The target is a DUF4406 domain-containing protein from Bacteroidales.

Target sequence: MKWYISGKISGLPTDQVTAKFQQAEQQIRAFGHEPVNPINNGLGSEASWNEHLVADVALLLECDAIYLLKDWGDSRGSRIEANIAEECGLQIVHQPEYATYESRM

Starting minibinder sequence: SVEVFRMILGALMDYVARFTAKLLADMTGPDQRRLERLTARLNRAVADGDDDDAARTAFKAFKLLKKAGPEIAERKRRAGIQ

Every structure and every change in binding described here is a prediction, not a measurement.

Is predicted binding to the target increased, decreased or unchanged by substituting the binder's alanine 11 to valine?

Result: Greatly increased. Ala11, in the binder's first helix, only grazes the target's Leu61, whereas valine rests against the target's Val54, Val57 and Ala58. The larger, branched side chain probably fills space over this hydrophobic patch, outweighing the loss of contact between the binder's Tyr15 and the target's Glu62. This mutant becomes the parent sequence.

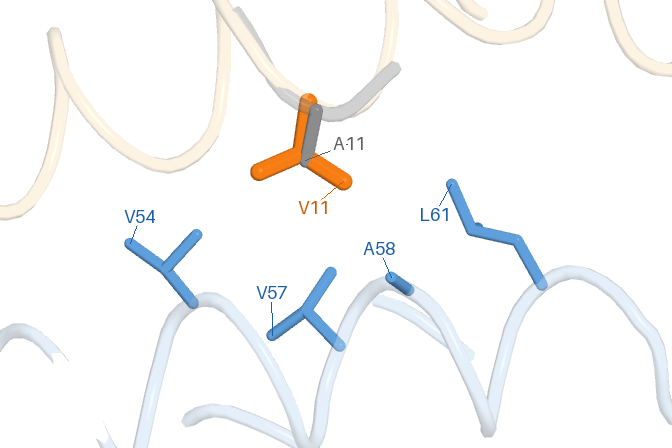
Alanine 11 to valine, with the old side chain in gray, the new one in orange and the target's Val54, Val57, Ala58 and Leu61 in blue. These views use one predicted model apiece and draw its polar contacts as dashes; the text goes by what most predictions agree on, which may be fewer bonds.

Does changing aspartate 14 to proline hurt the binder's predicted binding?

Result: Yes, badly. Asp14 has no consistent contact with the target, yet the mutant cannot be placed on the target reliably. Proline lacks the backbone hydrogen that a helix needs for its hydrogen bonds, so it likely distorts the first helix and displaces neighbors that do make contact. Asp14 stays.

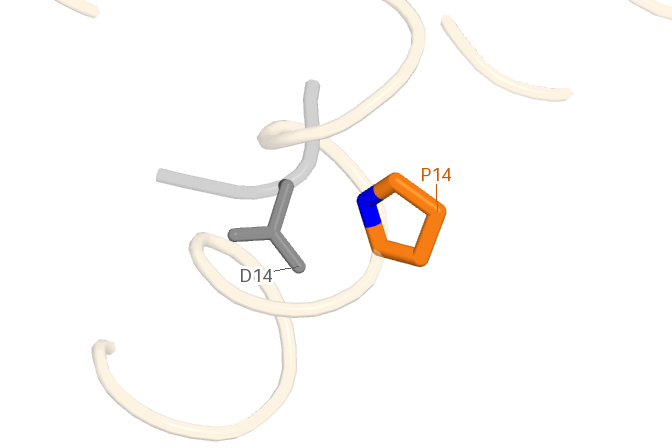
Aspartate 14 to proline, overlaid on the parent's pose, with no target residue near enough to draw.

In the model, does taking the binder's leucine 12 to aspartate weaken or strengthen its association with the target?

Result: It weakens it sharply. Leu12 lies against the target's Leu61, and with aspartate there no dependable bound arrangement emerges. The likely cost is twofold: a hydrophobic contact disappears, and a charge that prefers water is set beside a nonpolar surface. The parent sequence keeps Leu12.

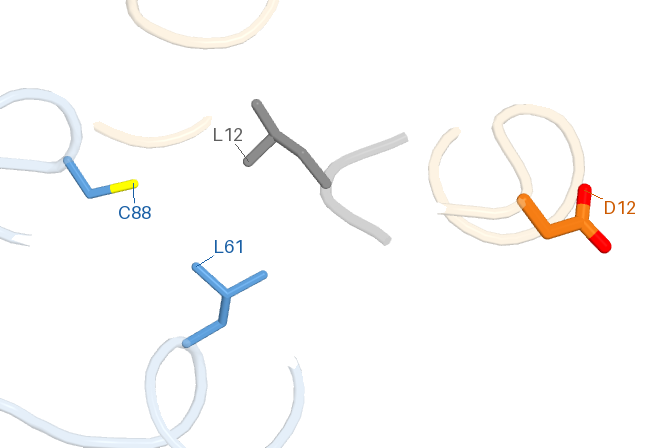
Leucine 12 to aspartate, overlaid on the parent's pose, beside the target's Leu61 and Cys88.

If the binder's tyrosine 15 were changed to asparagine, would predicted binding suffer?

Result: Yes, it would. Both side chains touch the target's Leu61, and the mutant even adds a salt bridge from the binder's Lys66 to the target's Asp64, so the contacts alone do not explain the decline. A small polar amide may simply cover leucine less well than a broad ring does. Tyr15 is retained.

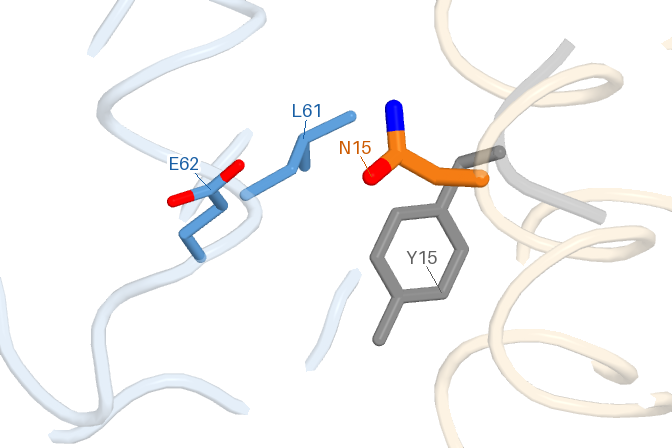
Tyrosine 15 to asparagine, with the target's Leu61 and Glu62.

Classify the predicted effect of valine 4 to tryptophan in the binder: is binding increased, decreased or unchanged?

Result: Essentially unchanged. Val4 only brushes the target's Trp49, Asn50, Leu53 and Ile80. Tryptophan settles onto Leu53 and Ile80, while the binder's Ile8 picks up the target's Leu53 and Val54. The added contact brings no clear benefit, perhaps because fitting so large a side chain has its own cost. The substitution is not kept.

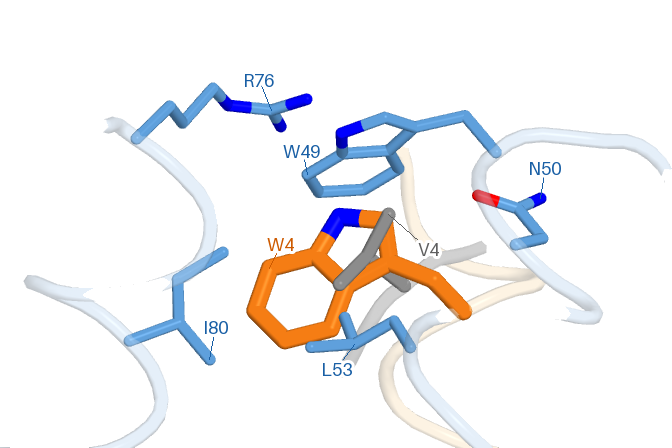
Valine 4 to tryptophan, among the target's Trp49, Asn50, Leu53, Arg76 and Ile80.

Does changing valine 4 to leucine hurt the binder's modelled binding?

Result: No, it helps. Leucine sits against the target's Asn50 and Leu53, which valine hardly reaches. The binder's Met7 also gains the target's Glu51, and its Tyr15 regains Glu62, although its Val11 loses Val54. Longer reach with a comfortable fit is a plausible explanation, though the neighboring shifts may contribute. Leu4 joins Val11 in the parent sequence.

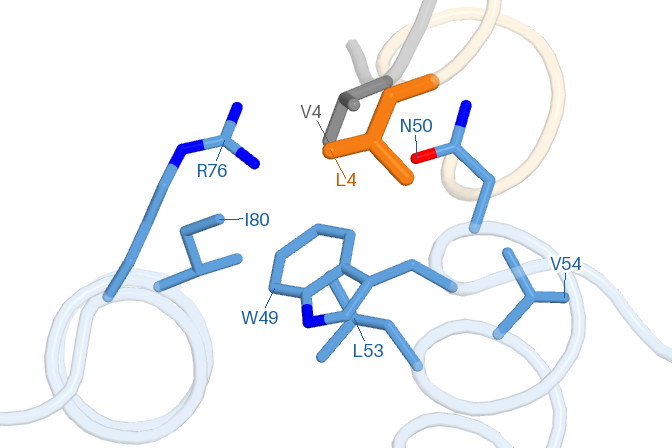
Valine 4 to leucine, among the target's Trp49, Asn50, Leu53, Val54, Arg76 and Ile80.

Is the binder's lysine 66 to alanine substitution expected to weaken or strengthen the association?

Result: To weaken it, by a wide margin. Lys66, in the binder's third helix, hydrogen bonds to the target's backbone at Leu61 and Cys63. Alanine's methyl group can make no such bonds, and the mutant's position on the target becomes uncertain. This suggests that lysine is an anchor where the target's helix gives way to a loop, a setting in which exposed carbonyl oxygens often welcome a positive charge. Lys66 stays.

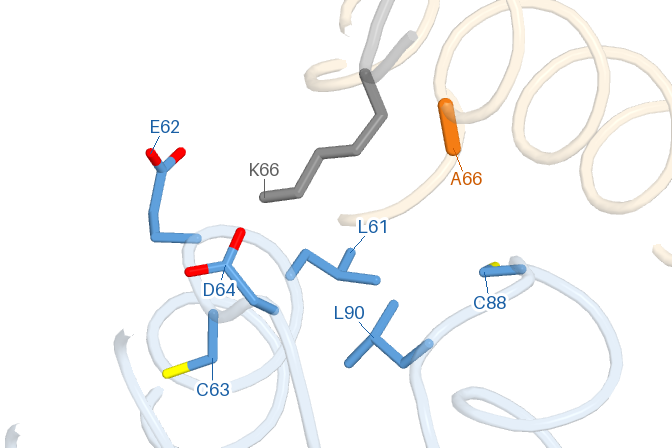
Lysine 66 to alanine, with the target's Leu61, Glu62, Cys63, Asp64, Cys88 and Leu90.

If the binder's phenylalanine 62 were changed to valine, would computed binding suffer?

Result: No, it would improve. Phe62 contacts the target's Leu61, Cys88 and Leu90, while valine keeps only Cys88. Elsewhere, however, the binder's Phe59 now reaches the target's Ile84, and its Lys66 lies along Leu90. Removing the bulky ring may let the third helix seat better, which shows why a residue's own contacts are only part of the story. Val62 is carried into the parent sequence.

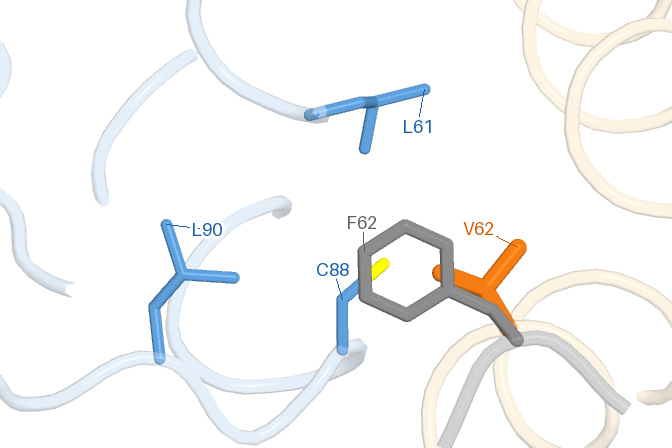
Phenylalanine 62 to valine, with the target's Leu61, Cys88 and Leu90.

Does arginine 6 to glutamine in the binder leave predicted binding increased, decreased or unchanged?

Result: About unchanged. Neither residue engages the target in any lasting way. Both are polar and comfortable in a helix, so the exchange probably disturbs neither the fold nor the interface. The parent sequence keeps Arg6.

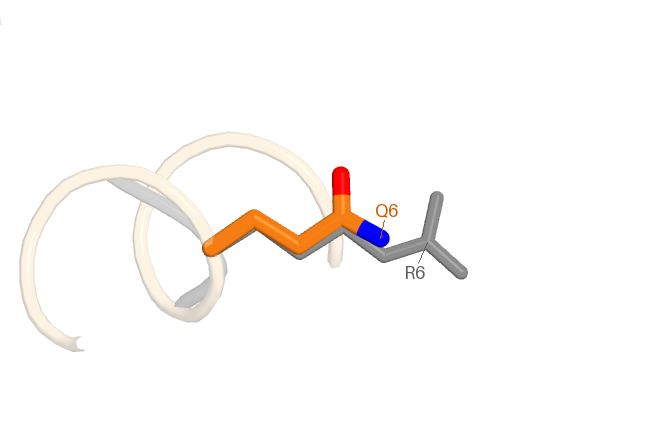
Arginine 6 to glutamine, with no target residue close enough to show.

Does substituting lysine 63 to arginine hurt the binder's predicted binding?

Result: No, it is essentially unchanged. Lys63 rests on the target's Cys88 and Gly89. Arginine preserves those contacts and adds hydrogen bonds to the target's backbone at Glu86 and Glu87. Such bonds may do little more than replace bonds to water, leaving no clear net gain. Lys63 remains.

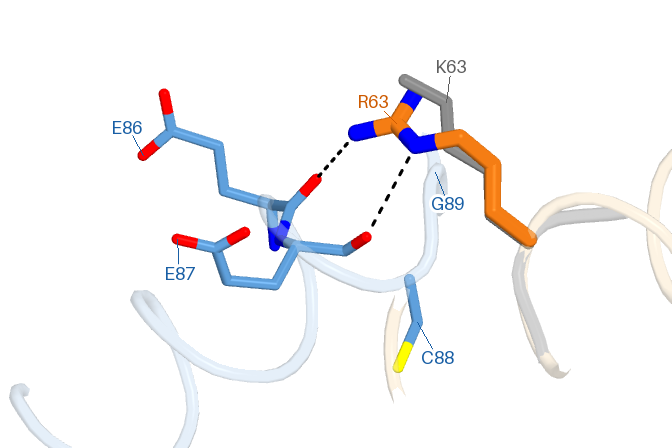
Lysine 63 to arginine, with the target's Glu86, Glu87, Cys88 and Gly89.

Does the binder's phenylalanine 59 to tyrosine substitution weaken or strengthen the modelled association?

Result: It does neither. Each ring lies against the target's Ile84, Glu87 and Cys88, and tyrosine's hydroxyl finds no hydrogen bond partner on the target. The ring the two share appears to be what makes the contact. The parent sequence retains Phe59.

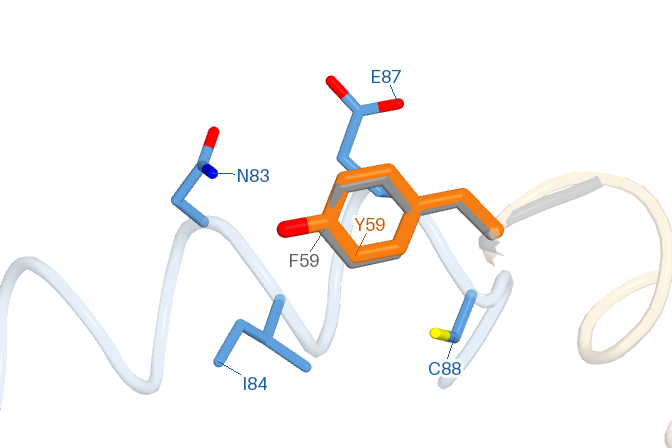
Phenylalanine 59 to tyrosine, with the target's Asn83, Ile84, Glu87 and Cys88.

If the binder's leucine 4 were changed to tyrosine, would predicted binding suffer?

Result: No, it would hold steady. Tyrosine trades leucine's contacts with the target's Asn50 and Leu53 for Ile80, Ile84 and a hydrogen bond to Asn83. Meanwhile the binder's Ile8 gains the target's Val57, and its Met7 loses Glu51 and Val54. The gains and losses seem to balance, suggesting more than one way to occupy this site. Leu4 stays.

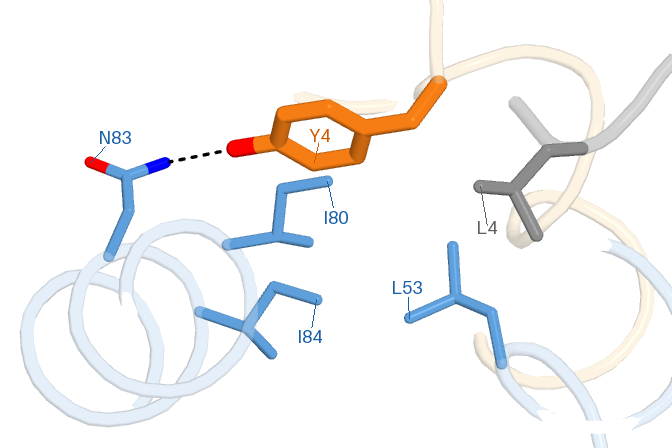
Leucine 4 to tyrosine, with the parent overlaid on the mutant's pose, near the target's Leu53, Ile80, Asn83 and Ile84.

Classify computed binding after the binder's tyrosine 15 to histidine substitution: increased, decreased or unchanged?

Result: Roughly unchanged. Histidine keeps tyrosine's contact with the target's Leu61 and adds a hydrogen bond to Glu62. Since histidine is tolerated where asparagine is not, a flat ring against Leu61 may be the useful feature. With no clear improvement, Tyr15 remains.

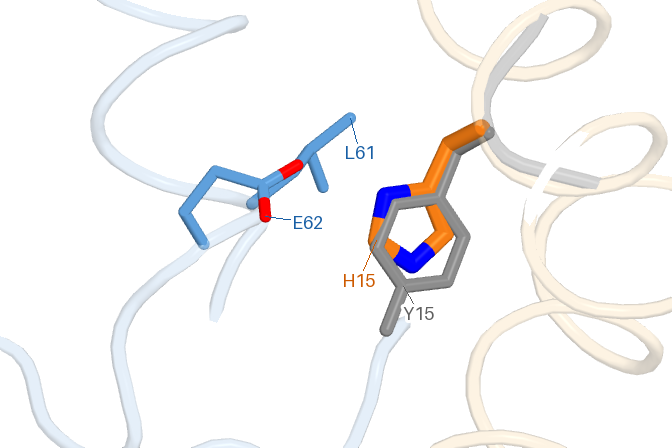
Tyrosine 15 to histidine, with the target's Leu61 and Glu62.

Does changing arginine 18 to glutamine hurt the binder's predicted binding?

Result: No, it stays much the same. Arg18 forms a salt bridge with the target's Glu62, while glutamine makes no persistent contact. The bridge seems dispensable, as often happens when both charges can be well solvated apart. The parent sequence still carries Arg18.

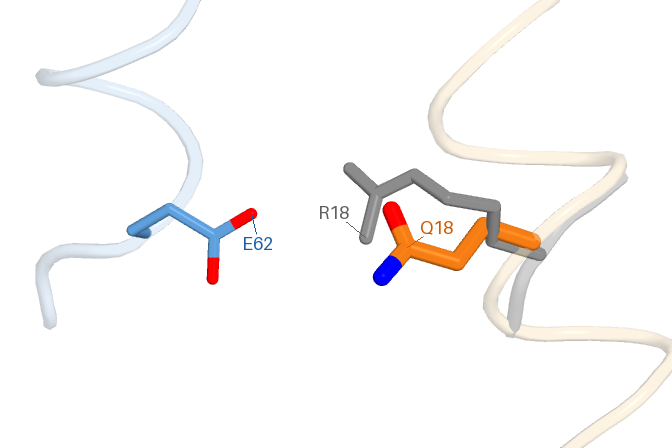
Arginine 18 to glutamine, with the target's Glu62.

Does taking the binder's tyrosine 15 to glutamine weaken or strengthen its predicted association with the target?

Result: It weakens it. Glutamine still touches the target's Leu61, and it adds hydrogen bonds to Glu62 and the backbone of Ala58, so the contacts do not account for the loss. Both amides fare worse than tyrosine while histidine matches it, which supports the inference that a ring matters more here than extra hydrogen bonds. The substitution is dropped.

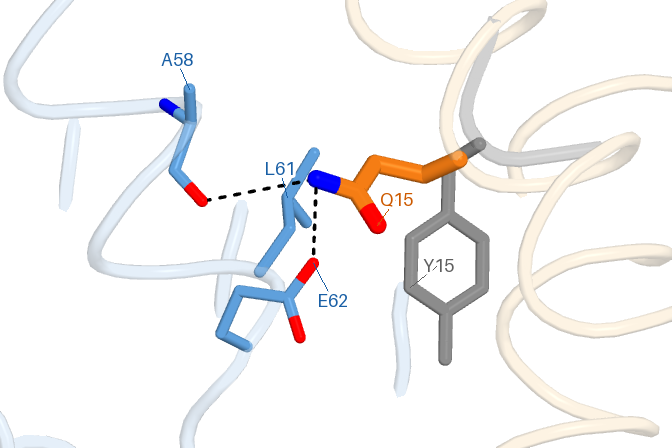
Tyrosine 15 to glutamine, with the target's Ala58, Leu61 and Glu62.

If the binder's serine 1 were changed to aspartate, would modelled binding suffer?

Result: No, it would stay about level. Ser1 makes only glancing contact with the target's Asn50 and Arg76, whereas aspartate forms a salt bridge with Arg76. Chain ends tend to be mobile and surrounded by water, which may limit the value of the pairing. Ser1 is retained.

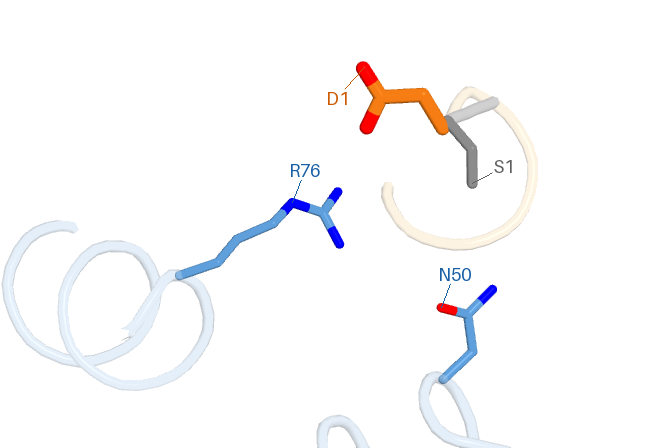
Serine 1 to aspartate, with the target's Asn50 and Arg76.

Is predicted binding increased, decreased or unchanged by the binder's lysine 63 to alanine substitution?

Result: Effectively unchanged. Alanine keeps the contact with the target's Cys88 and gives up Gly89. With lysine, arginine and alanine all faring alike, neither length nor charge appears important at position 63, in contrast to the binder's nearby Lys66. The parent sequence is left as it is.

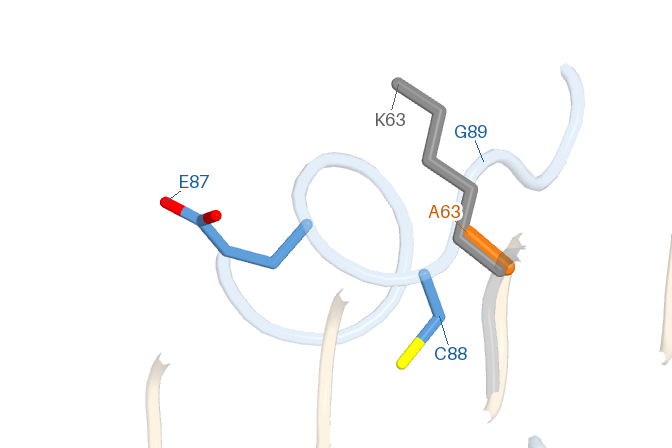
Lysine 63 to alanine, with the target's Glu87, Cys88 and Gly89.

The best design overall combines alanine 11 to valine, valine 4 to leucine and phenylalanine 62 to valine. It is predicted to bind far better than the starting design, and its interface is modelled with confidence.

Final sequence: SVELFRMILGVLMDYVARFTAKLLADMTGPDQRRLERLTARLNRAVADGDDDDAARTAFKAVKLLKKAGPEIAERKRRAGIQ

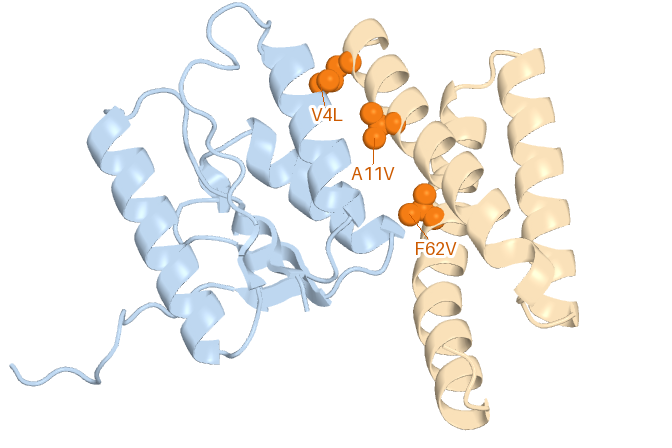
The whole final complex, with the target in pale blue, the binder in pale orange and the side chains that differ from the start as orange spheres.

The predictions favor a binder whose first helix lays hydrophobic side chains along the target's Leu53, Val54, Val57, Ala58 and Leu61. At binder position 11, valine does far better than alanine. Position 4 prefers leucine to valine, with tyrosine a comparable alternative to leucine and tryptophan no advance on valine. Against the target's Leu61, the favored choices are leucine at position 12 and a ring, tyrosine or histidine, at position 15. The binder's Met7 and Ile8 also sit in the interface, though no substitution tests them.

On the third helix, the predictions favor lysine at position 66, bonded to the target's backbone at Leu61 and Cys63, and valine over phenylalanine at position 62. Phenylalanine and tyrosine serve equally at position 59. Binder positions 1, 6, 18 and 63 tolerate the substitutions tried, and an added salt bridge or hydrogen bond at 1 or 63 brings no clear predicted gain. The changes to avoid are proline within the first helix, aspartate at position 12, an amide in place of the ring at position 15, and trimming Lys66 to alanine.